# Designing a minibinder for a DUF2087 domain-containing protein

The target is a DUF2087 domain-containing protein from Levilactobacillus.

Target sequence: MTQNAPLHLERLPRKQKRLQRVLEQIVTTIPTDHRLTEAEINAYLQPIYADYALLRRSLIDWHYLDRTPDGTAYWRVTTERNV

Starting binder sequence: QKMNISVDEAADEILRLADIAKKMKSPTSALIAYNSAYRFLKKNGVDLEDDDAVDDVLDFVFDNVIAGKDLKSKKTRKKLEKLLKKVEKVLEAQ

Structure prediction before any mutation:
């Protein structure tokens, strides 16, 4: 696997189905083998899009990413349920 | 207003960029192709905000890369040319 390429998006798709597919692609750059802090999630998202908080919230809203209610831990949602 | 290149030339370059992205076999290949096509269009005079015709080109590129389609096929090129002609018409109407 190559290191993350310096991908920087200037815009996100406006249509919901396309946005969902873009988010699906973005979430694959986040590790699945452990839980992450918000700072670690932000570090993965910052190079991709200027409003990385929007990306993070969108990933949660579309159920690609989940978090504790207090925001202390984040993890990718897989095809198997994570608890 | 008009594109700085022909539809034929634009289709060639967008498909070339998409094929390069596809061959990287990166988790973000389709997104790279999408972004590359967008930057290419802007560079060549297509600076249309929130335009459906531009979105259709970008979505076509994204969908073809994510589906693993042969980007060198004449069918794919012809479809992209039709979408680019719509962008050209929108730009001329500005």
């Amino acid at each position: 696997m190559t290191q993350n390429a310096p991908l920087h998006l200037e815009r996100l798709p406006r249509k919901q189905k396309r946005l969902q597919r873009v988010l699906e692609q973005i979430v694959t750059t986040i590790p699945t083998d452990h839980r992450l802090t918000e700072a670690e999630i932000n570090a993965y998202l910052q190079p991709i899009y200027a409003d990385y908080a929007l990306l993070r919230r969108s990933l949660i809203d579309w159920h690609y990413l989940d978090r504790t209610p207090d925001g202390t831990a984040y993890w990718r949602v897989t095809t198997e349920r994570n608890v | 207003q008009k594109m700085n290149i022909s539809v034929d030339e634009a289709a060639d370059e967008i498909l070339r960029l998409a094929d390069i992205a596809k061959k990287m076999k990166s988790p973000t290949s389709a997104l790279i192709a999408y972004n590359s096509a967008y930057r290419f269009l802007k560079k060549n005079g297509v600076d249309l905000e929130d335009d459906d015709a531009v979105d259709d080109v970008l979505d076509f590129v994204f969908d073809n890369v994510i589906a693993g389609k042969d980007l060198k096929s004449k069918k794919t090129r012809k479809k992209l040319e039709k979408l680019l002609k719509k962008v050209e018409k929108v730009l001329e109407a500005q």

Every structure and binding outcome here comes from prediction, and none has been measured.

## Candidate 1: Y34H

Q: What does Y34H, in the binder's second helix, do to predicted affinity for the target?

A: It reduces it, so the starting design stays. Histidine offers a smaller, more polar ring than tyrosine, but neither design can be placed reliably on the target, so there are no contacts to explain the drop.

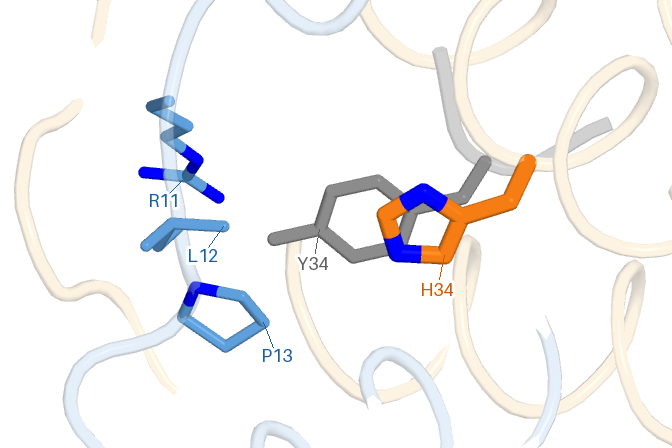
Y34H near target R11, L12 and P13, with the old side chain in gray, the new one in orange and target residues in blue. Here and below, any dashes link polar atoms that lie close in one sampled model; the description keeps to bonds found in a majority of the models.

## Candidate 2: D59F

Q: Does D59F, in the binder's third helix, compromise predicted binding relative to the starting design?

A: No, it's a large improvement, and this becomes the best design so far. The binder now settles into a defined position, with F59 against target P13, R18, R21 and V22. An aspartate might seem the natural partner for arginines, but their long carbon stems, together with proline and valine, offer a greasy surface that probably suits a hydrophobic side chain better.

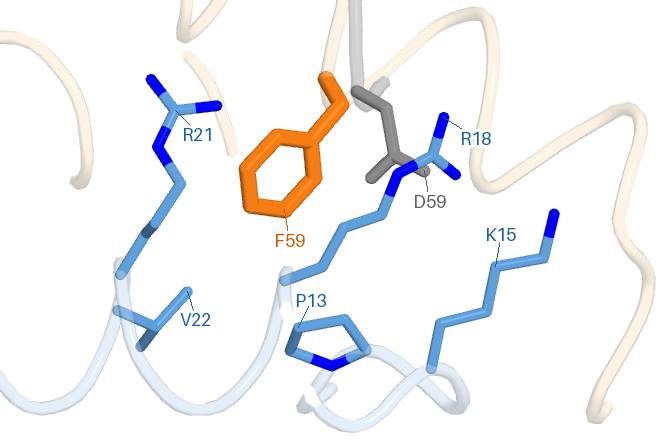
D59F with target P13, K15, R18, R21 and V22.

## Candidate 3: E49H

Q: What's the call on E49H, in a binder loop: keep, cut, or indifferent?

A: Indifferent; predicted binding is about flat, and E49 stays. The glutamate only grazes target R11, and histidine finds no lasting partner. Elsewhere, binder P27 meets target T28, while binder Y34 and V54 engage target R11, without any clear benefit.

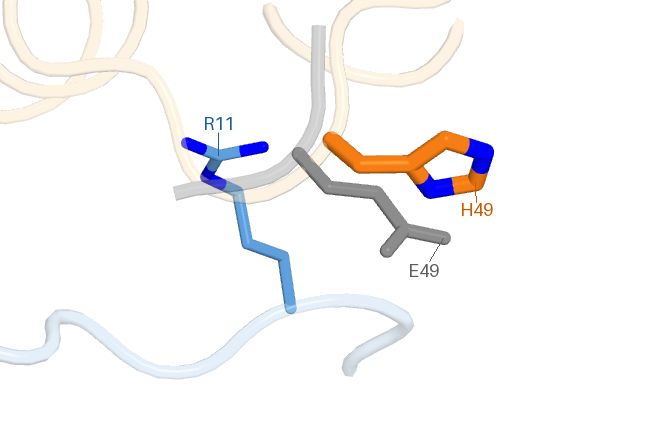
E49H beside target R11.

## Candidate 4: D63Y

Q: How does D63Y, in the binder's third helix, affect modelled affinity?

A: It leaves it about where it was, so D63 remains. A salt bridge to target R21 gives way to a glancing touch, while binder Y34 gains contact with target R11 and P13, and binder V54 with R11. Either the bridge is worth little or those gains offset its loss.

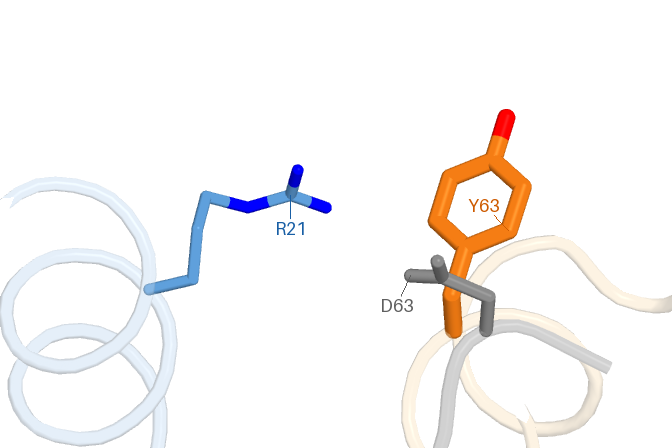
D63Y beside target R21.

## Candidate 5: I32V

Q: Does I32V, in the binder's second helix, weaken predicted binding relative to the best design so far?

A: No, it roughly matches it, and I32 is retained. Both side chains just brush target L7, so trimming one carbon probably removes little useful surface.

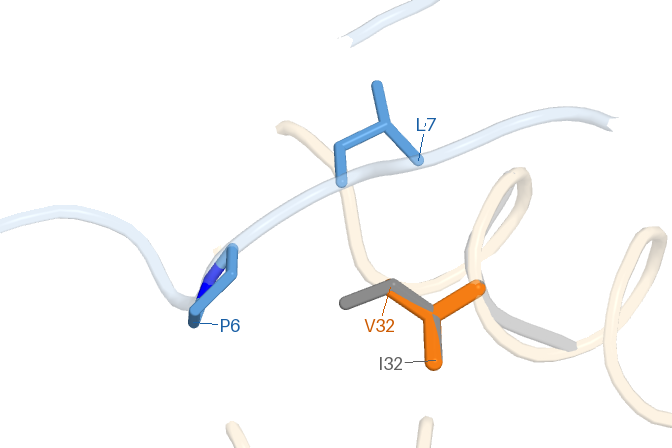
I32V with target P6 and L7.

## Candidate 6: N4K

Q: Keep, cut, or indifferent on N4K, in the loop at the binder's N-terminus?

A: Indifferent; computed binding hardly moves, and N4 stays. Neither residue holds a contact with the target, so the added positive charge has no evident partner there. Binder Y34 and V54 again pick up target R11, to little effect.

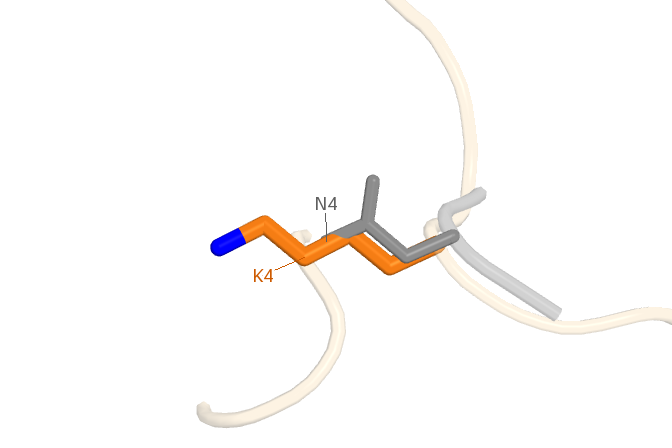
N4K, with no target residue close enough to draw.

## Candidate 7: L58D

Q: What does L58D, in the binder's third helix, do to expected affinity?

A: It reduces it sharply, so L58 stays. The leucine only skims target R11, yet with aspartate the binder no longer has a reliable docking position. So light a contact hardly explains the loss. Leucine may instead support the binder's own fold, where burying a charge would be costly.

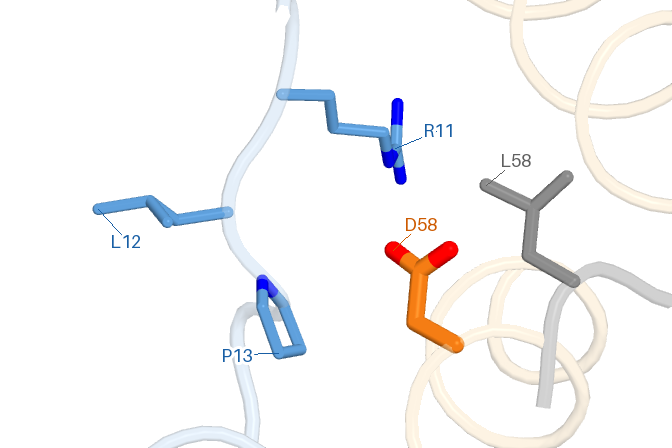
L58D laid onto the earlier design's pose, with target R11, L12 and P13.

## Candidate 8: M24F, N35Y, R39K and I66Q

Q: Do M24F in the binder's first helix, N35Y and R39K in its second, and I66Q in its third together compromise predicted binding?

A: Yes, severely, and none is carried forward. Beforehand, binder N35 hydrogen-bonds to the backbone of target H8 and E10 and rests on L9. Binder R39 lies against target E10, binder I66 grazes target Q25, and binder M24 has no lasting contact.

Afterwards, no dependable complex emerges. N35Y is a reasonable suspect, since a bulky tyrosine is unlikely to reproduce a small amide's backbone bonds, but the blame can't be assigned to any one replacement.

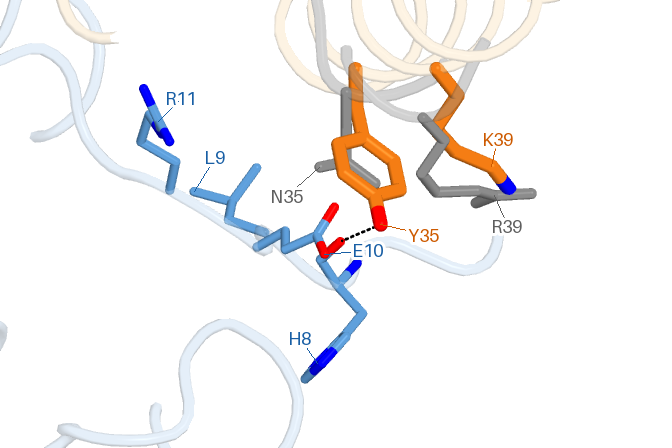
N35Y and R39K with target H8, L9, E10 and R11.

## Candidate 9: T28I

Q: What's the call on T28I, in the loop before the binder's second helix: keep, cut, or indifferent?

A: Keep; predicted binding improves, making this the best design so far. Both residues sit against target L7, but isoleucine is wholly nonpolar and probably the better match for a leucine.

The next helix also seems to seat more closely. Binder Y34 gains packing against target L9 and a hydrogen bond to the backbone of target R11, and binder N35 adds one to the backbone of target L7.

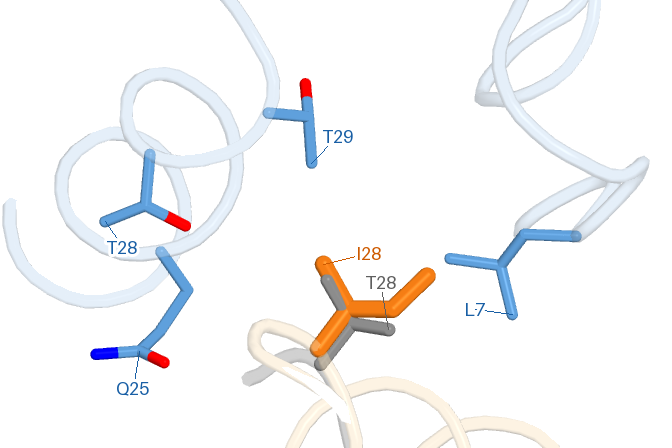
Binder T28I with target L7, Q25, T28 and T29.

## Candidate 10: E49D

Q: What does the binder loop replacement E49D do to computed affinity?

A: It leaves it essentially alone, so E49 remains. The shorter acid keeps the charge and the faint touch on target R11, which binder V54 now also meets. As with histidine, the side chain here seems to matter little.

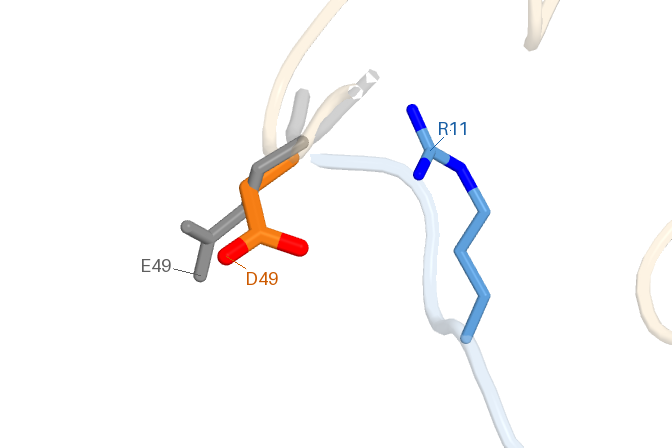
E49D beside target R11.

## Candidate 11: D56N

Q: Does D56N, in the binder's third helix, compromise modelled binding?

A: No, it's about level with the best design so far, which keeps D56. The salt bridge to target R18 becomes a hydrogen bond, and binder V54 gains contact with target R11. A neutral polar partner apparently serves R18 about as well as a charged one here.

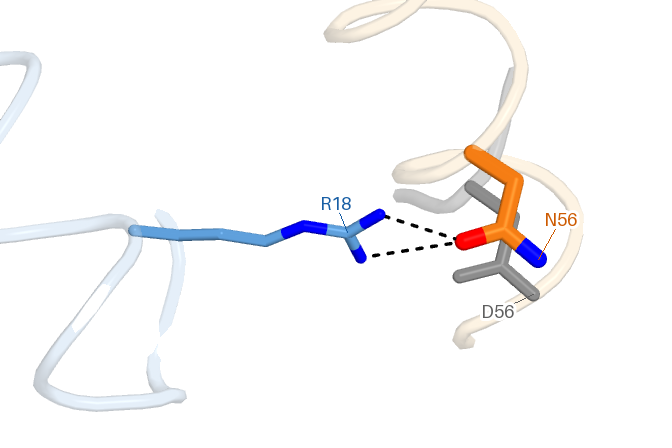
D56N beside target R18.

## Candidate 12: F59L

Q: Keep, cut, or indifferent on F59L, in the binder's third helix?

A: Indifferent; predicted binding is about flat, and F59 stays. In the best design so far, the ring covers target P13, R18 and V22. Leucine keeps P13 and R18, while binder Y34 reaches target P13 and binder V54 reaches target R11. Set beside the original aspartate, this suggests that hydrophobic character matters more here than an aromatic ring.

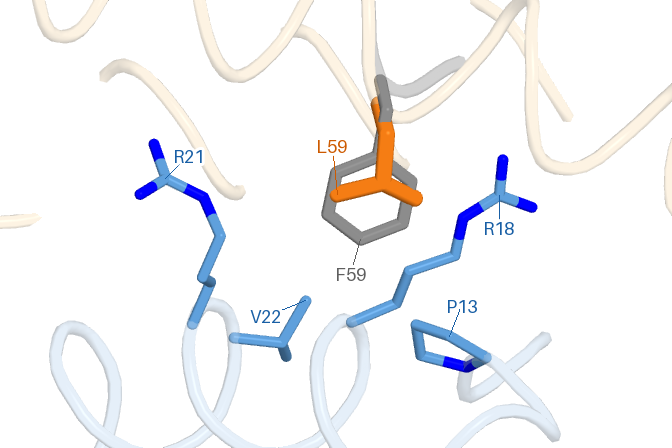
F59L with target P13, R18, R21 and V22.

## Candidate 13: P27L

Q: What happens to expected affinity with P27L, in the loop before the binder's second helix?

A: It stays much the same, so P27 is retained. Proline lightly touches target Q25 and T28, whereas leucine presses more fully on that threonine. Binder V54 gains target R11, but binder D50 loses its salt bridge to target R14, so the changes may cancel.

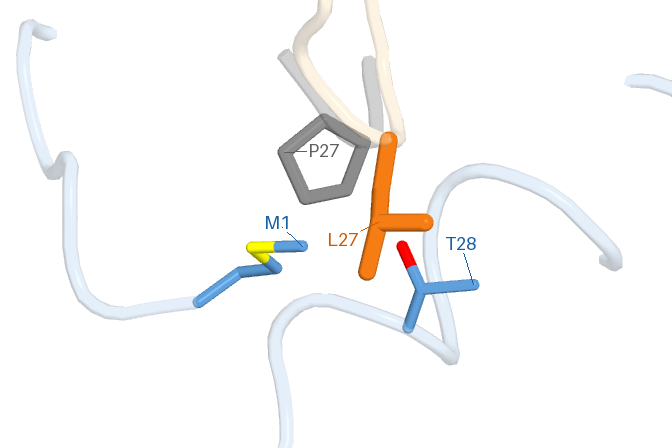
P27L with target M1 and T28.

## Candidate 14: I20E, F62L, D63E and E81R

Q: Do I20E in the binder's first helix, F62L and D63E in its third, and E81R in its fourth together compromise predicted binding?

A: No, they improve it, and all four enter the best design so far. Binder positions 20 and 81 make no lasting target contact before or after. Where F62 leaned on target R21 and Q25, L62 only skims R21 and V22, and binder E63 preserves the salt bridge to R21.

The surrounding packing shifts too: binder F59 trades target P13 and V22 for R21, binder Y34 takes up P13, and binder V54 meets target R11. The helices may fit the target better this way, but no single replacement can take the credit.

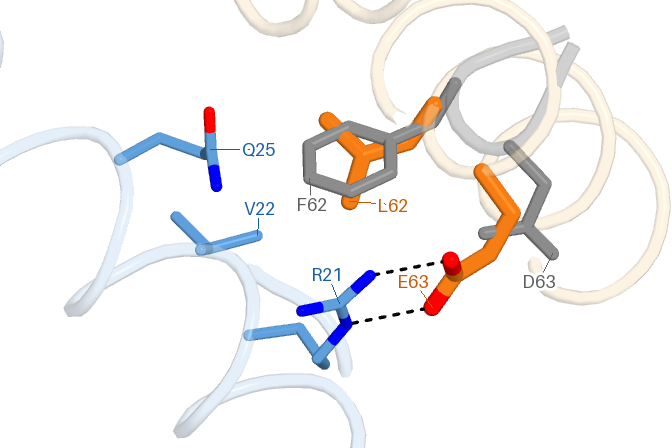
F62L and D63E with target R21, V22 and Q25.

## Candidate 15: K86R

Q: What's the call on K86R, in the binder's fourth helix: keep, cut, or indifferent?

A: Indifferent; modelled binding is essentially unchanged, and K86 stays. The replacement conserves the positive charge at a position where neither residue engages the target.

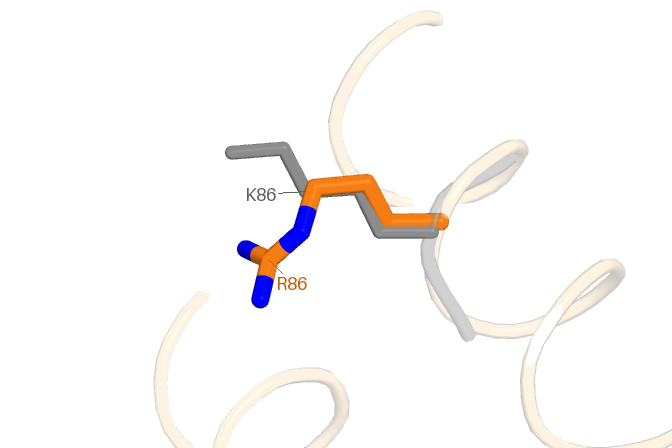
K86R, with no target residue near enough to show.

## Candidate 16: L48K, D51Y, D56W and L58Y

Q: What do L48K and D51Y in a binder loop, plus D56W and L58Y in the third helix, do to predicted affinity?

A: They reduce it greatly, and all are dropped. Binder L48 and D51 hydrogen-bond to target R11 through their backbones, whereas K48 has no steady partner and Y51 only brushes target R14. W56 swaps the salt bridge to target R18 for a faint touch, and Y58 loses leucine's light contact with target R11.

Binder Y34 also lets go of target R11 and P13, and binder K42 of target E10. New contacts from binder I32, D52 and D55 to target L7, K15 and R18, respectively, don't make up the difference. Disruption around target R11 is a plausible cause, though the individual effects can't be separated.

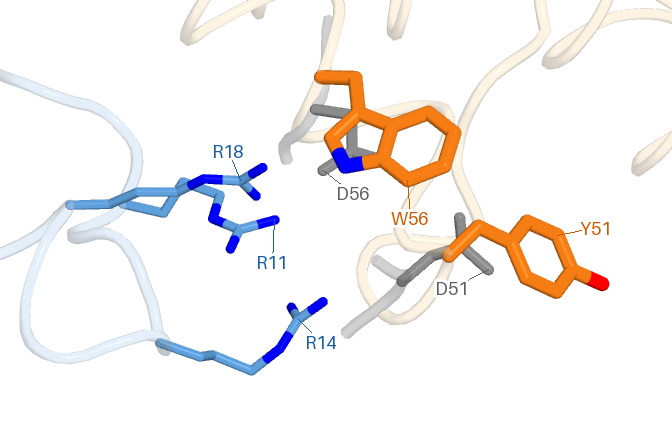
D51Y and D56W with target R11, R14 and R18.

## Candidate 17: Y34M

Q: Does Y34M, in the binder's second helix, compromise computed binding relative to the best design so far?

A: Yes, it does, so Y34 stays. Tyrosine lies against target L9 and P13 and hydrogen-bonds to the backbone of target R11. Methionine, with neither ring nor hydroxyl, contacts target V22 instead, and binder L48, D51 and V54 all lose their hold on R11.

Tyrosine's combination of reach, flat surface and polar tip probably helps organize this region, which would also fit the earlier result with the shorter histidine.

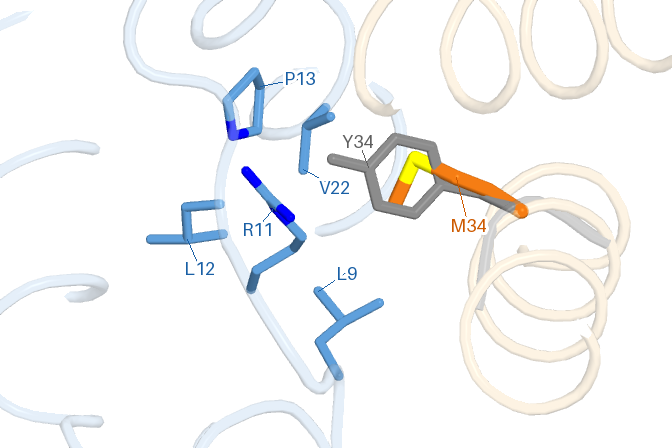
Y34M with target L9, R11, L12, P13 and V22.

## Candidate 18: I28E

Q: Keep, cut, or indifferent on I28E, in the loop before the binder's second helix?

A: Cut; predicted binding worsens, and I28 remains. Glutamate still lies against target L7 and adds target T29, while binder P27 and L31 gain target T28 and L9, respectively.

However, binder Y34 comes off target L9, binder N35 loses its bond to the backbone of target L7, and binder I66 leaves target R21. Those Y34 and N35 contacts arrived with isoleucine, which suggests that a nonpolar residue here seats the helix better than threonine or glutamate does.

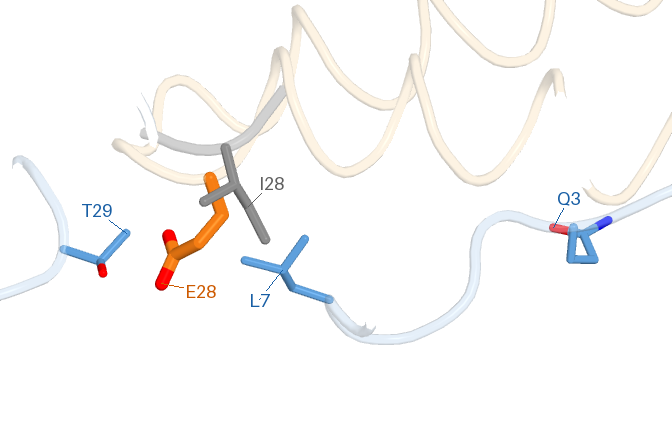
I28E with target Q3, L7 and T29.

## Candidate 19: Q1N

Q: What does Q1N, at the binder's N-terminus, do to modelled affinity?

A: It leaves it about the same, and Q1 is retained. One amide replaces another, and neither makes lasting contact with the target.

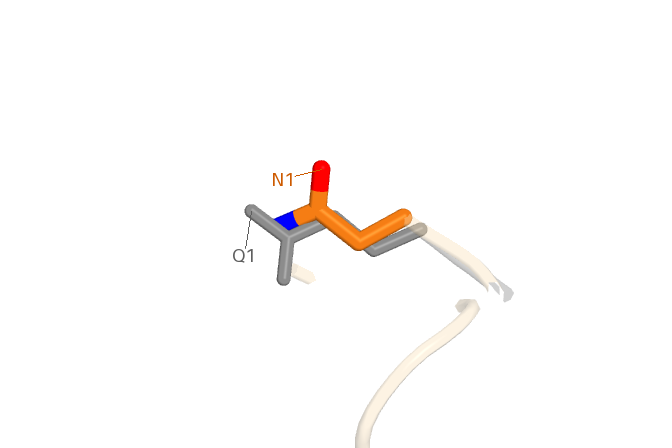
Q1N, with no target residue within drawing range.

## The resulting design

The best design overall is candidate 14, which carries I20E, T28I, D59F, F62L, D63E and E81R. It is predicted to bind far better than the starting design, with a confidently modelled interface.

Final binder sequence: QKMNISVDEAADEILRLADEAKKMKSPISALIAYNSAYRFLKKNGVDLEDDDAVDDVLFFVLENVIAGKDLKSKKTRKKLRKLLKKVEKVLEAQ

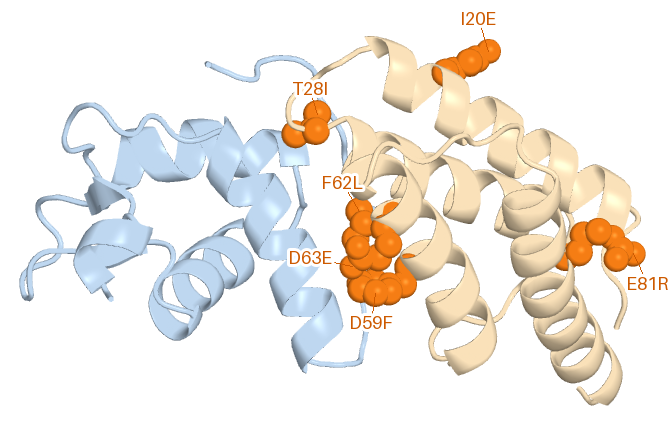
The whole final complex, with the target in pale blue, the binder in pale orange and side chains that differ from the start as orange spheres.

## What this target wants from a binder

The predictions favor a binder that grips the target's loop from L7 to K15 while covering the helical surface from R18 to T29.

Along the loop, they favor a nonpolar residue such as isoleucine at binder position 28, against target L7, and tyrosine at 34, which combines packing with a hydrogen bond to the target backbone. Binder N35 also bonds to that backbone, so a small amide looks suitable, though it was never replaced alone. In the final model, binder Y38 lies against target E10 and R11, and the positive R39 and K42 pair with E10. The binder's backbone at 48 to 51 and its acidic D52 and D55 hold target R11 and R14.

Along the target helix, the strongest preference is for a hydrophobic residue at binder position 59, where phenylalanine and leucine do about equally well. Binder L31 and I66 add nonpolar packing. The acids at 56 and 63 pair with target R18 and R21, though either charge could be removed at little predicted cost when tried alone. The replacements tried at binder positions 1, 4, 27, 32, 49 and 86 make little difference.

The predictions argue against acidic residues at binder positions 28, 58 and 59, and against histidine or methionine at 34. More tentatively, because the evidence comes from grouped replacements, they disfavor bulky aromatics at 35, 51 and 56, where small polar residues sit close against the target.